Target, the bacterial DNA repair protein RecO: MPSFVVTPAVVLRSRPYGESDKIVSFFTELHGKVTGIAKGAKRSRRRFVNSLEPFSLVRLRFQERANASLAFIHACDLVRVFKSLTAHLDRIAHASYFMEITDGLVGERDENRAIFTHLTNGLSRLDEHGSSLLSLTFFELKLLALAGYQPHLGQCRRCGMGWREHRSGAWRFSLRDGGILCEGCAAFRKEVLPLSRGALGAIAALQQARGVPPDGDSFPLEALGESHLALLRFLQFQIGRELKSAPFLEAYLLP

Starting minibinder, 65 residues: SPVRINRYKTGDYLVIVFPKEGHEDIVVIYRIDPDTGEETFVNVFLMPPEDVEKMDEEETRRLLD

In silico complex, binder last:
Amino acid sequence: MPSFVVTPAVVLRSRPYGESDKIVSFFTELHGKVTGIAKGAKRSRRRFVNSLEPFSLVRLRFQERANASLAFIHACDLVRVFKSLTAHLDRIAHASYFMEITDGLVGERDENRAIFTHLTNGLSRLDEHGSSLLSLTFFELKLLALAGYQPHLGQCRRCGMGWREHRSGAWRFSLRDGGILCEGCAAFRKEVLPLSRGALGAIAALQQARGVPPDGDSFPLEALGESHLALLRFLQFQIGRELKSAPFLEAYLLP
Amino acid sequence: SPVRINRYKTGDYLVIVFPKEGHEDIVVIYRIDPDTGEETFVNVFLMPPEDVEKMDEEETRRLLD
């Protein structure tokens, strides 16, 4: 007979429910997304003190409820507060976007430790180093890969033409094919984006990186900006909706 | 291009609104310590613009209480 589950988690969102309770959604390390009710959370002095706010890394104790959509949240112990992250609007904008795209790509109760670790590393980086277009683009690219949507950037998805060997012609990114198309194969295709060779080179290099490169001098801002726009469009395509945090993020992409 | 940003105080809260035409507003809320003036992050929400226009101290507390 199960009693309760304990797992590291990130608080995705929290909303009031009734007079004293909150409904809280978590992305957990061990159990995917969990949504539950935290009874008495508005008045708690012990079980939920400052641990149900967005971006918090917590130790979640919850209980599954038979025939109910909401879990019962027993306790939520704060593991880490990202204080610098929440003190800067640019970092909040990037973090909100990271949370939304992660939430959009993971399923309810579908465990994915790699994505959990990637999200917590992204939040930690925002807290410790601030926001940048480089770290944003890296986060997007790695998240897509971990979710099973790694962009195919070596050669045309239809004919196999390599972009490094074929210096002429305009390349496109196909949302539907999840990779690049040469100019000929892109003709008459829906949901294709222009992609400059500079942006293509940037995404390809970042795709091979083990972490955010320590200095982005080899990544021109124009190439990163184009790359981000393509990855944002690809994320919206995979998630199936416009990302509500994108206008907020757009205000803080570049100085 | 800069996004229009509305900042205002209501009671012990600082409310920062990022509107976007055709979309819900992004609302960031900090609590202001009345003794020190220190601002502590509370939450970020999506809200219809009409609901943002109705926010006062009581409604802000309701969202957070």
């Amino acid at each position: 007979m199960p009693s309760f589950v304990v797992t590291p988690a990130v608080v995705l969102r929290s909303r009031p429910y009734g007079e004293s309770d909150k409904i809280v959604s978590f992305f957990t390390e061990l159990h995917g997304k969990v949504t539950g009710i935290a009874k008495g959370a508005k008045r708690s002095r012990r079980r939920f003190v400052n641990s149900l706010e967005p971006f918090s890394l917590v130790r979640l104790r919850f209980q599954e409820r038979a025939n109910a959509s909401l879990a019962f949240i027993h306790a939520c112990d704060l593991v880490r507060v990202f204080k610098s992250l929440t003190a800067h609007l640019d970092r909040i904008a990037h973090a909100s976007y990271f949370m939304e795209i992660t939430d959009g790509l993971v399923g309810e109760r579908d465990e994915n430790r790699a994505i959990f670790t990637h999200l917590t590393n992204g939040l930690s980086r925002l807290d410790e180093h601030g926001s940048s277009l480089l770290s944003l683009t890296f986060f997007e690219l790695k998240l897509l890969a971990l979710a099973g949507y790694q962009p195919h950037l070596g050669q045309c998805r239809r004919c196999g033409m390599g972009w490094r060997e074929h210096r002429s012609g305009a390349w496109r990114f196909s949302l539907r094919d999840g990779g690049i198309l040469c100019e000929g194969c892109a003709a008459f295709r829906k949901e294709v984006l222009p992609l400059s060779r500079g942006a293509l080179g940037a995404i390809a290099a970042l795709q091979q990186a083990r972490g955010v490169p320590p200095d982005g001098d080899s990544f021109p801002l124009e190439a990163l900006g184009e790359s981000h726009l393509a990855l944002l469009r690809f994320l919206q395509f995979q998630i199936g909706r416009e990302l509500k945090s994108a206008p907020f993020l757009e205000a803080y992409l570049l100085p | 291009s800069p996004v229009r940003i509305n900042r205002y105080k209501t009671g012990d809260y600082l409310v920062i609104v990022f509107p976007k035409e055709g979309h819900e507003d992004i609302v960031v809320i900090y609590r202001i310590d009345p003794d020190t003036g220190e601002e502590t992050f509370v939450n970020v929400f999506l809200m219809p613009p009409e609901d943002v226009e109705k926010m006062d101290e009581e409604e802000t507390r309701r969202l957070l209480d």

The site on RecO combines nonpolar helical residues (L89, I92, P247, F248, A251, Y252) with a patch formed by P54 and F55. The binder meets it mainly with strands: its I16, F18 and V28 cover target L89, its F18, I26 and V28 meet target F248, and its F41 and V44 rest on target F55. Binder Y30 hydrogen-bonds to the backbone of target T86, and binder E24 forms a salt bridge with target K244.

All structures and shifts in binding described here are computed, and none has been checked by measurement. Each round changes the best binder so far, the incumbent, which stays in place unless outperformed.

Round 1 makes H23→N at a loop residue that grazes target E242. Predicted affinity falls steeply, and the variant cannot be placed reliably on RecO. So faint an original contact does not explain the loss.

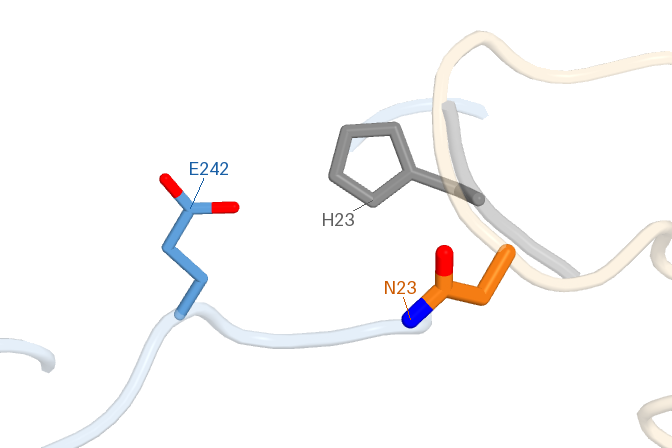
H23→N overlaid on the incumbent's pose near target E242, with the old side chain gray, the new one orange and target residues blue. The close-ups each come from a single predicted structure, whose polar contacts are dashed; the text follows the consensus of the predictions, so the two can differ.

Round 2 tests K20→E in the same loop, where the lysine lies against target P247. The variant underperforms badly in silico and has no dependable pose. Glutamate may lack the hydrocarbon reach to cover the proline, or the reversed charge may be unfavorable.

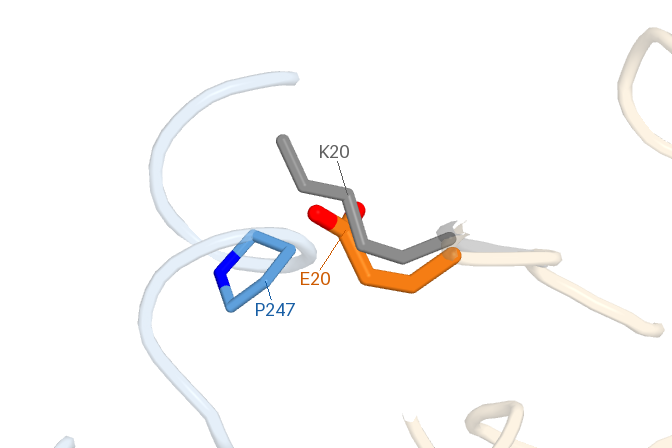
K20→E overlaid on the incumbent's pose, with target P247.

Round 3 pairs I26→M with F41→T. On the binder's strands, I26 touches target F248, and F41 touches target F55, T86 and I92. Predicted affinity drops sharply, leaving the binding mode uncertain. Threonine probably cannot fill the ring's space, although the flexible methionine may also contribute.

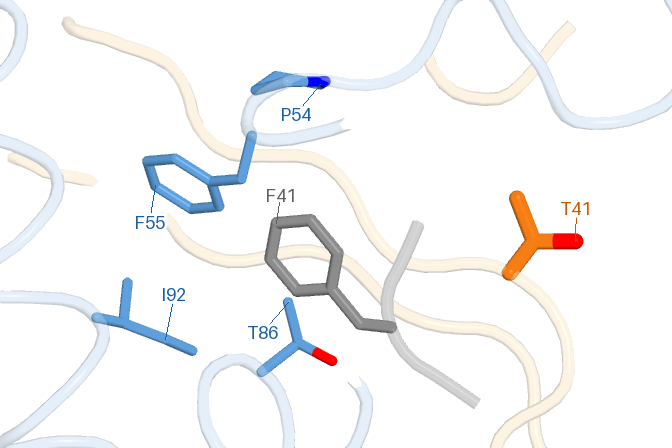
F41→T overlaid on the incumbent's pose, with target P54, F55, T86 and I92.

Round 4 introduces L64→A in the binder's second helix, where the leucine only brushes target K22. The variant outperforms the start by a wide margin in silico and becomes the incumbent. Alanine makes no lasting target contact, but binder N43 gains a hydrogen bond to the backbone of target S14. Removing a bulky, little-used side chain may let the binder settle more favorably.

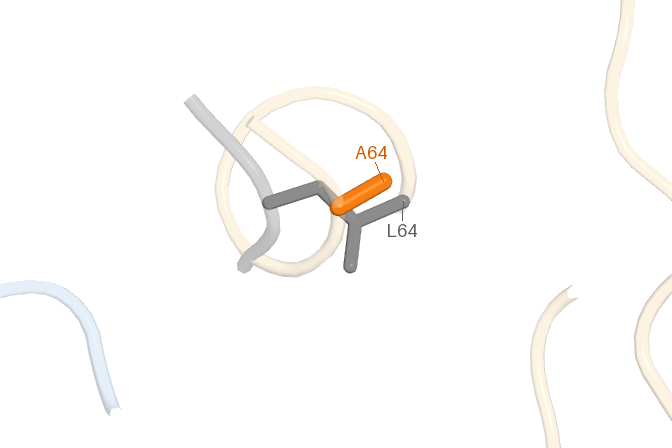
L64→A, with no target residue near enough to be drawn.

Round 5 makes K20→W, again replacing the lysine beside target P247. Predicted affinity falls far, and no reliable pose emerges. With both an acid and a large aromatic disfavored, the position seems to suit lysine's slender shape, its positive charge, or both.

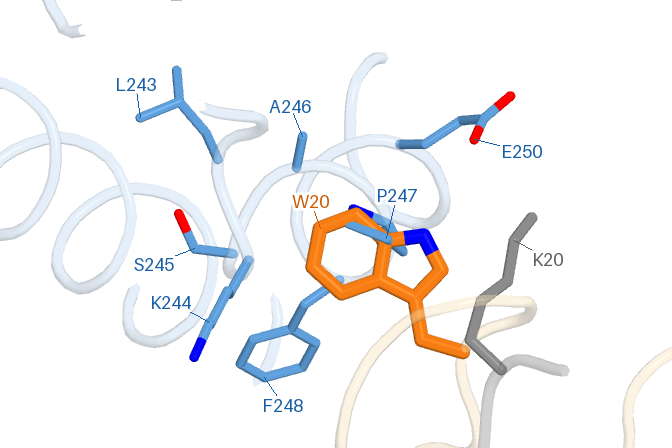
K20→W overlaid on the incumbent's pose, with target residues L243 through F248 and E250.

Round 6 combines F18→L and Y30→N on the strands. The phenylalanine contacts target L89, F248 and Y252, and the tyrosine bonds to the backbone of target T86. The pair underperforms severely in silico, without a credible docked arrangement. Lost aromatic packing or a side chain too short for the hydrogen bond could each be responsible.

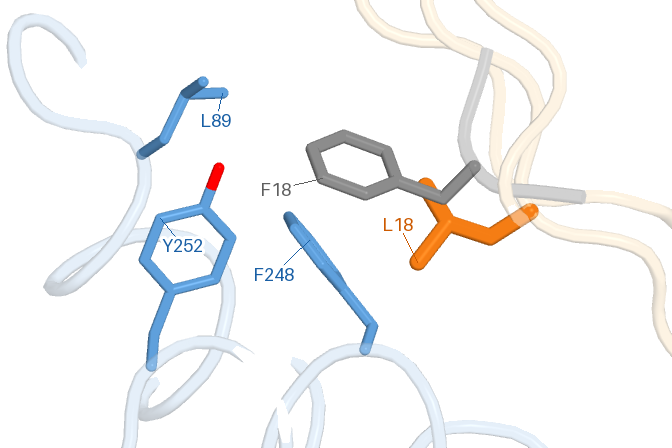
F18→L with target L89, F248 and Y252.

Round 7 tries L63→V at a helix residue resting on target P16. Predicted affinity is essentially unchanged, and leucine stays. The shorter valine only skims the proline, suggesting that some of this packing is dispensable.

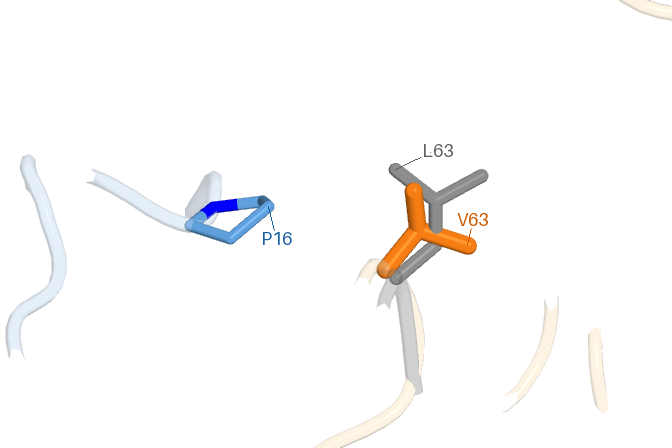
L63→V with target P16.

In round 8, V28→F alters a third-strand residue that sits against target L89. A large fall in predicted affinity follows, and the binder's placement becomes doubtful. The ring probably crowds a space that accommodates valine.

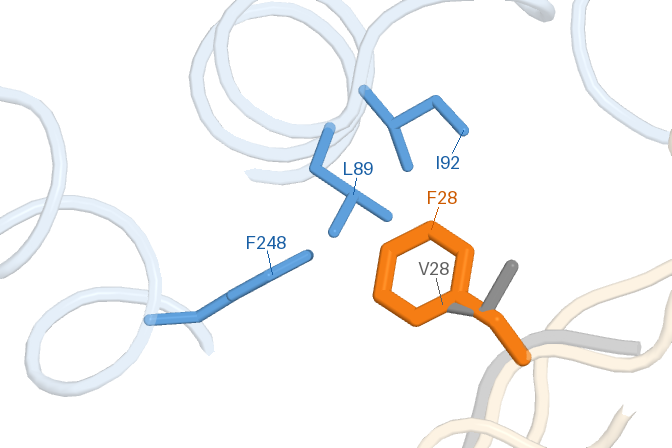
V28→F overlaid on the incumbent's pose, with target L89, I92 and F248.

Round 9 applies R62→E to a helix residue in marginal contact with target P16 and K42. The variant underperforms in silico, even though glutamate forms a salt bridge with target K42. The contacts do not explain this, although exposed ion pairs often contribute little because they compete with water.

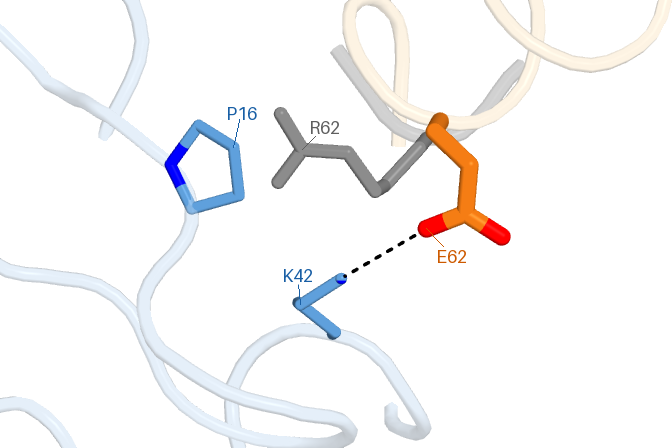
R62→E with target P16 and K42.

Round 10 joins E24→R, at the loop residue paired with target K244, to I26→S, at the strand residue on target F248. Predicted affinity falls heavily. Arginine puts a positive charge near target K244, while serine still touches target F248 but offers little nonpolar surface. Repulsion and poorer burial are both plausible, and their effects cannot be separated.

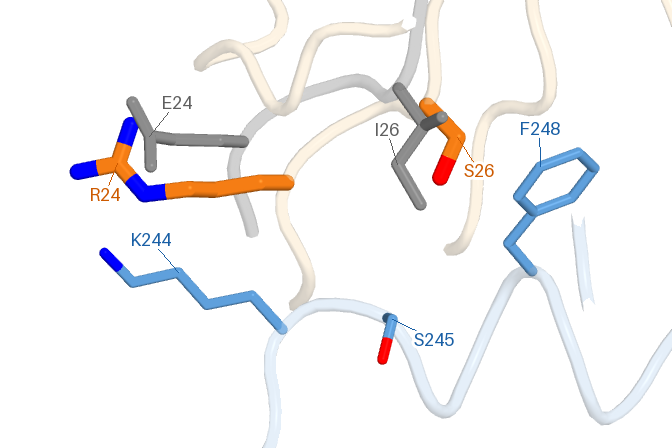
E24→R and I26→S with target K244, S245 and F248.

Round 11 brings together I26→L and L63→Y, whose original side chains contact target F248 and P16, respectively. Predicted affinity rises, and both changes carry forward. The new leucine reaches target A93 as well as F248, and the tyrosine stays on target P16. Binder K20 and L46 also gain contact with target F248, and binder V28 with target I92. The sheet appears to fit more snugly, but neither change can be credited alone.

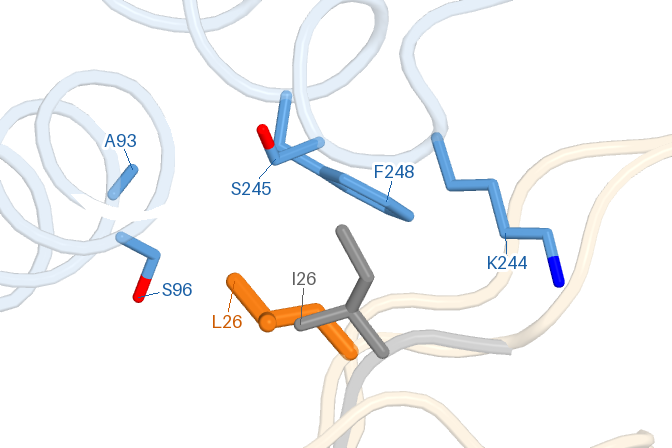
I26→L with target A93, S96, K244, S245 and F248.

Round 12 makes P19→S at a second-strand residue with no persistent target contact. The variant outperforms the incumbent in silico and replaces it. Serine lightly touches target F248, binder V3 gains packing on that ring, and binder E24 now lies against target K244. Meanwhile, binder K20 and L46 leave target F248, and binder H23 leaves target P247. Given this mixed exchange, the benefit may lie in the strand itself, since serine supplies the backbone NH that proline lacks.

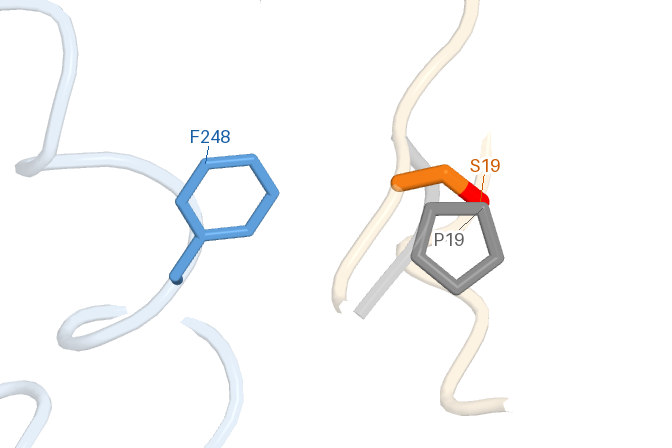
P19→S with target F248.

Round 13 tests L26→E where the leucine meets target A93 and F248. The variant greatly underperforms in silico and yields no trustworthy pose. Burying a carboxylate against these nonpolar side chains is the likely cost.

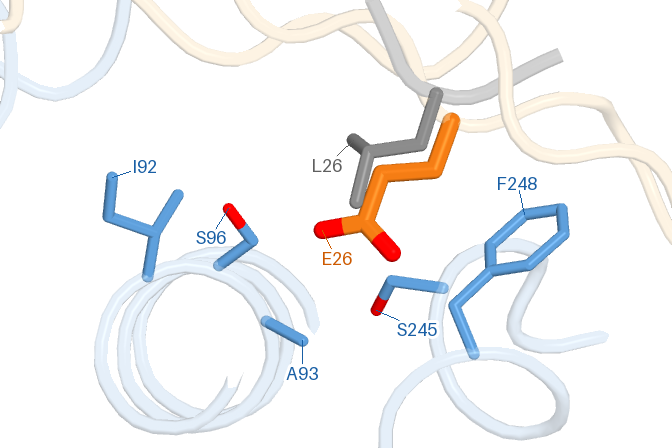
L26→E overlaid on the incumbent's pose, with target I92, A93, S96, S245 and F248.

Round 14 couples F41→N with R62→W. The phenylalanine covers target P54, F55, T86 and I92, while the arginine now rests on target P16 and hydrogen-bonds to the backbone of target G18. Predicted affinity plunges, and the pose is unresolved. As in round 3, trading the ring for a small polar group is a likely cause, but neither round isolates it.

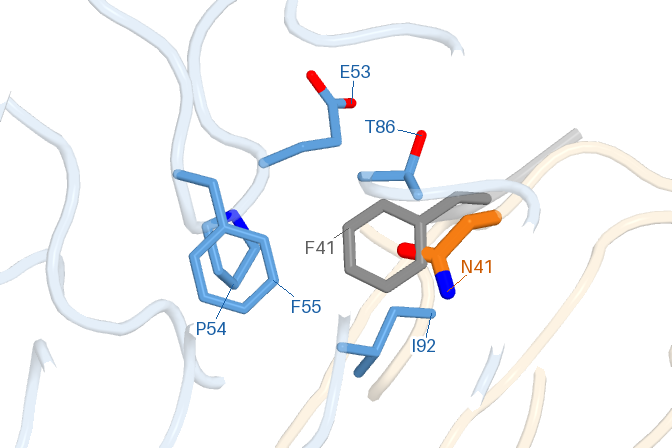
F41→N overlaid on the incumbent's pose, with target E53, P54, F55, T86 and I92.

In round 15, E24→A replaces the glutamate that both packs and ion-pairs with target K244. Predicted affinity holds about level, and the incumbent stands. Alanine makes only glancing contact with target K244 and F248. The salt bridge thus seems to add little, so the loss in round 10 more likely reflects the introduced arginine, the serine, or both.

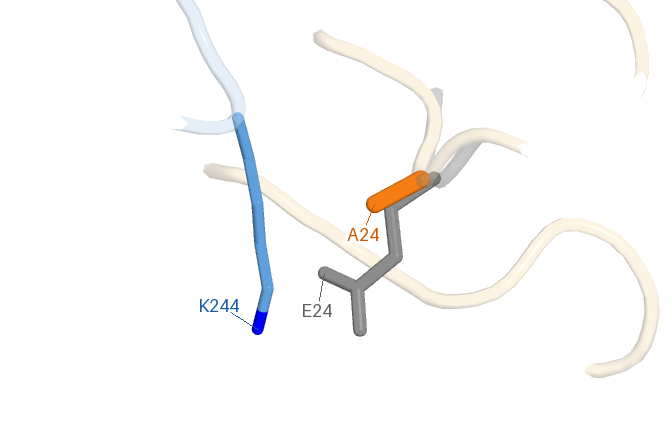
E24→A with target K244.

Round 16 tries L46→F at a fourth-strand residue lying against target K244. The variant roughly ties the incumbent in silico and is not kept. The ring extends its contacts to target S245 and F248, but this added surface apparently brings no net benefit.

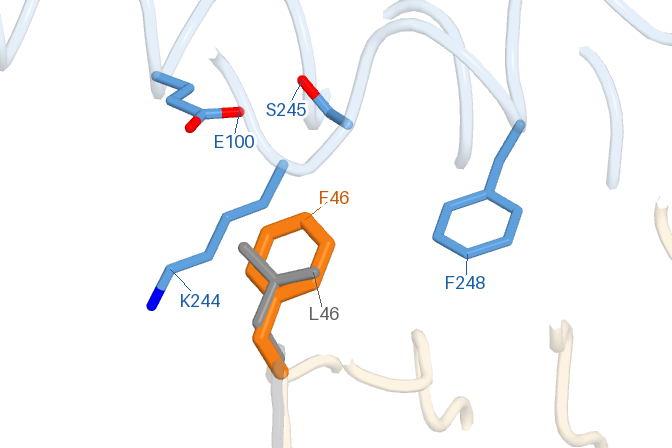
L46→F with target E100, K244, S245 and F248.

Round 17 makes R62→A at the arginine that contacts target P16 and the backbone of target G18. Predicted affinity scarcely moves, so arginine remains. Alanine keeps the proline contact without the hydrogen bond. That bond appears dispensable, and the fall in round 9 may owe more to adding glutamate than to removing arginine, although the incumbent has changed since then.

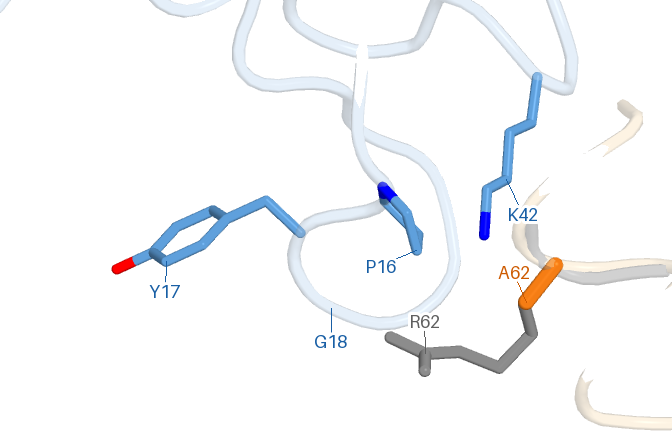
R62→A with target P16, Y17, G18 and K42.

The best design overall is the round 12 variant, carrying P19→S, I26→L, L63→Y and L64→A. It far outperforms the start in silico, and its interface is modelled with confidence.

Final sequence: SPVRINRYKTGDYLVIVFSKEGHEDLVVIYRIDPDTGEETFVNVFLMPPEDVEKMDEEETRRYAD

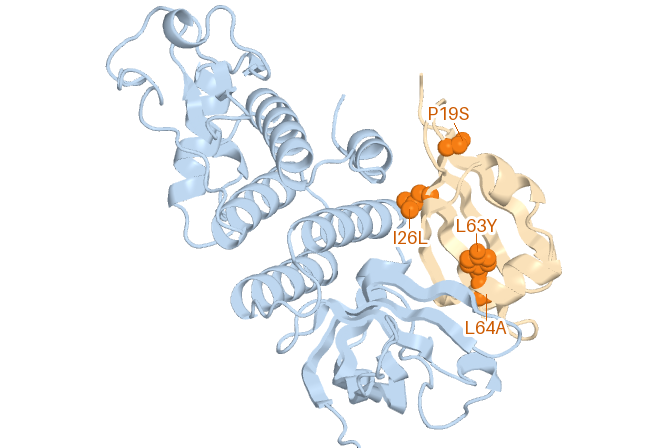
The final complex, with RecO pale blue, the binder pale orange and side chains that differ from the start as orange spheres.

The predictions favor a binder whose sheet presents closely fitted nonpolar side chains to RecO. On the binder, that means leucine at 26 against target A93 and F248, and a compact valine at 28 against target L89 and I92. It probably also means aromatics at 18, for target L89, F248 and Y252, and at 41, for the patch around target F55, with tyrosine at 30 reaching the backbone of target T86. Those aromatic positions, however, are tested only in paired changes. Around this core, the predictions favor serine over proline at binder position 19, lysine at 20, histidine at 23 and a small residue at 64, with tyrosine at 63 supported only alongside leucine at 26.

Binder changes to avoid are a charge at 26, a bulky ring at 28, glutamate at 20 or 62, tryptophan at 20 and asparagine at 23, and probably small polar residues at 26 or 41 and a positive charge facing target K244. Peripheral salt bridges and extra contacts do not by themselves raise predicted affinity.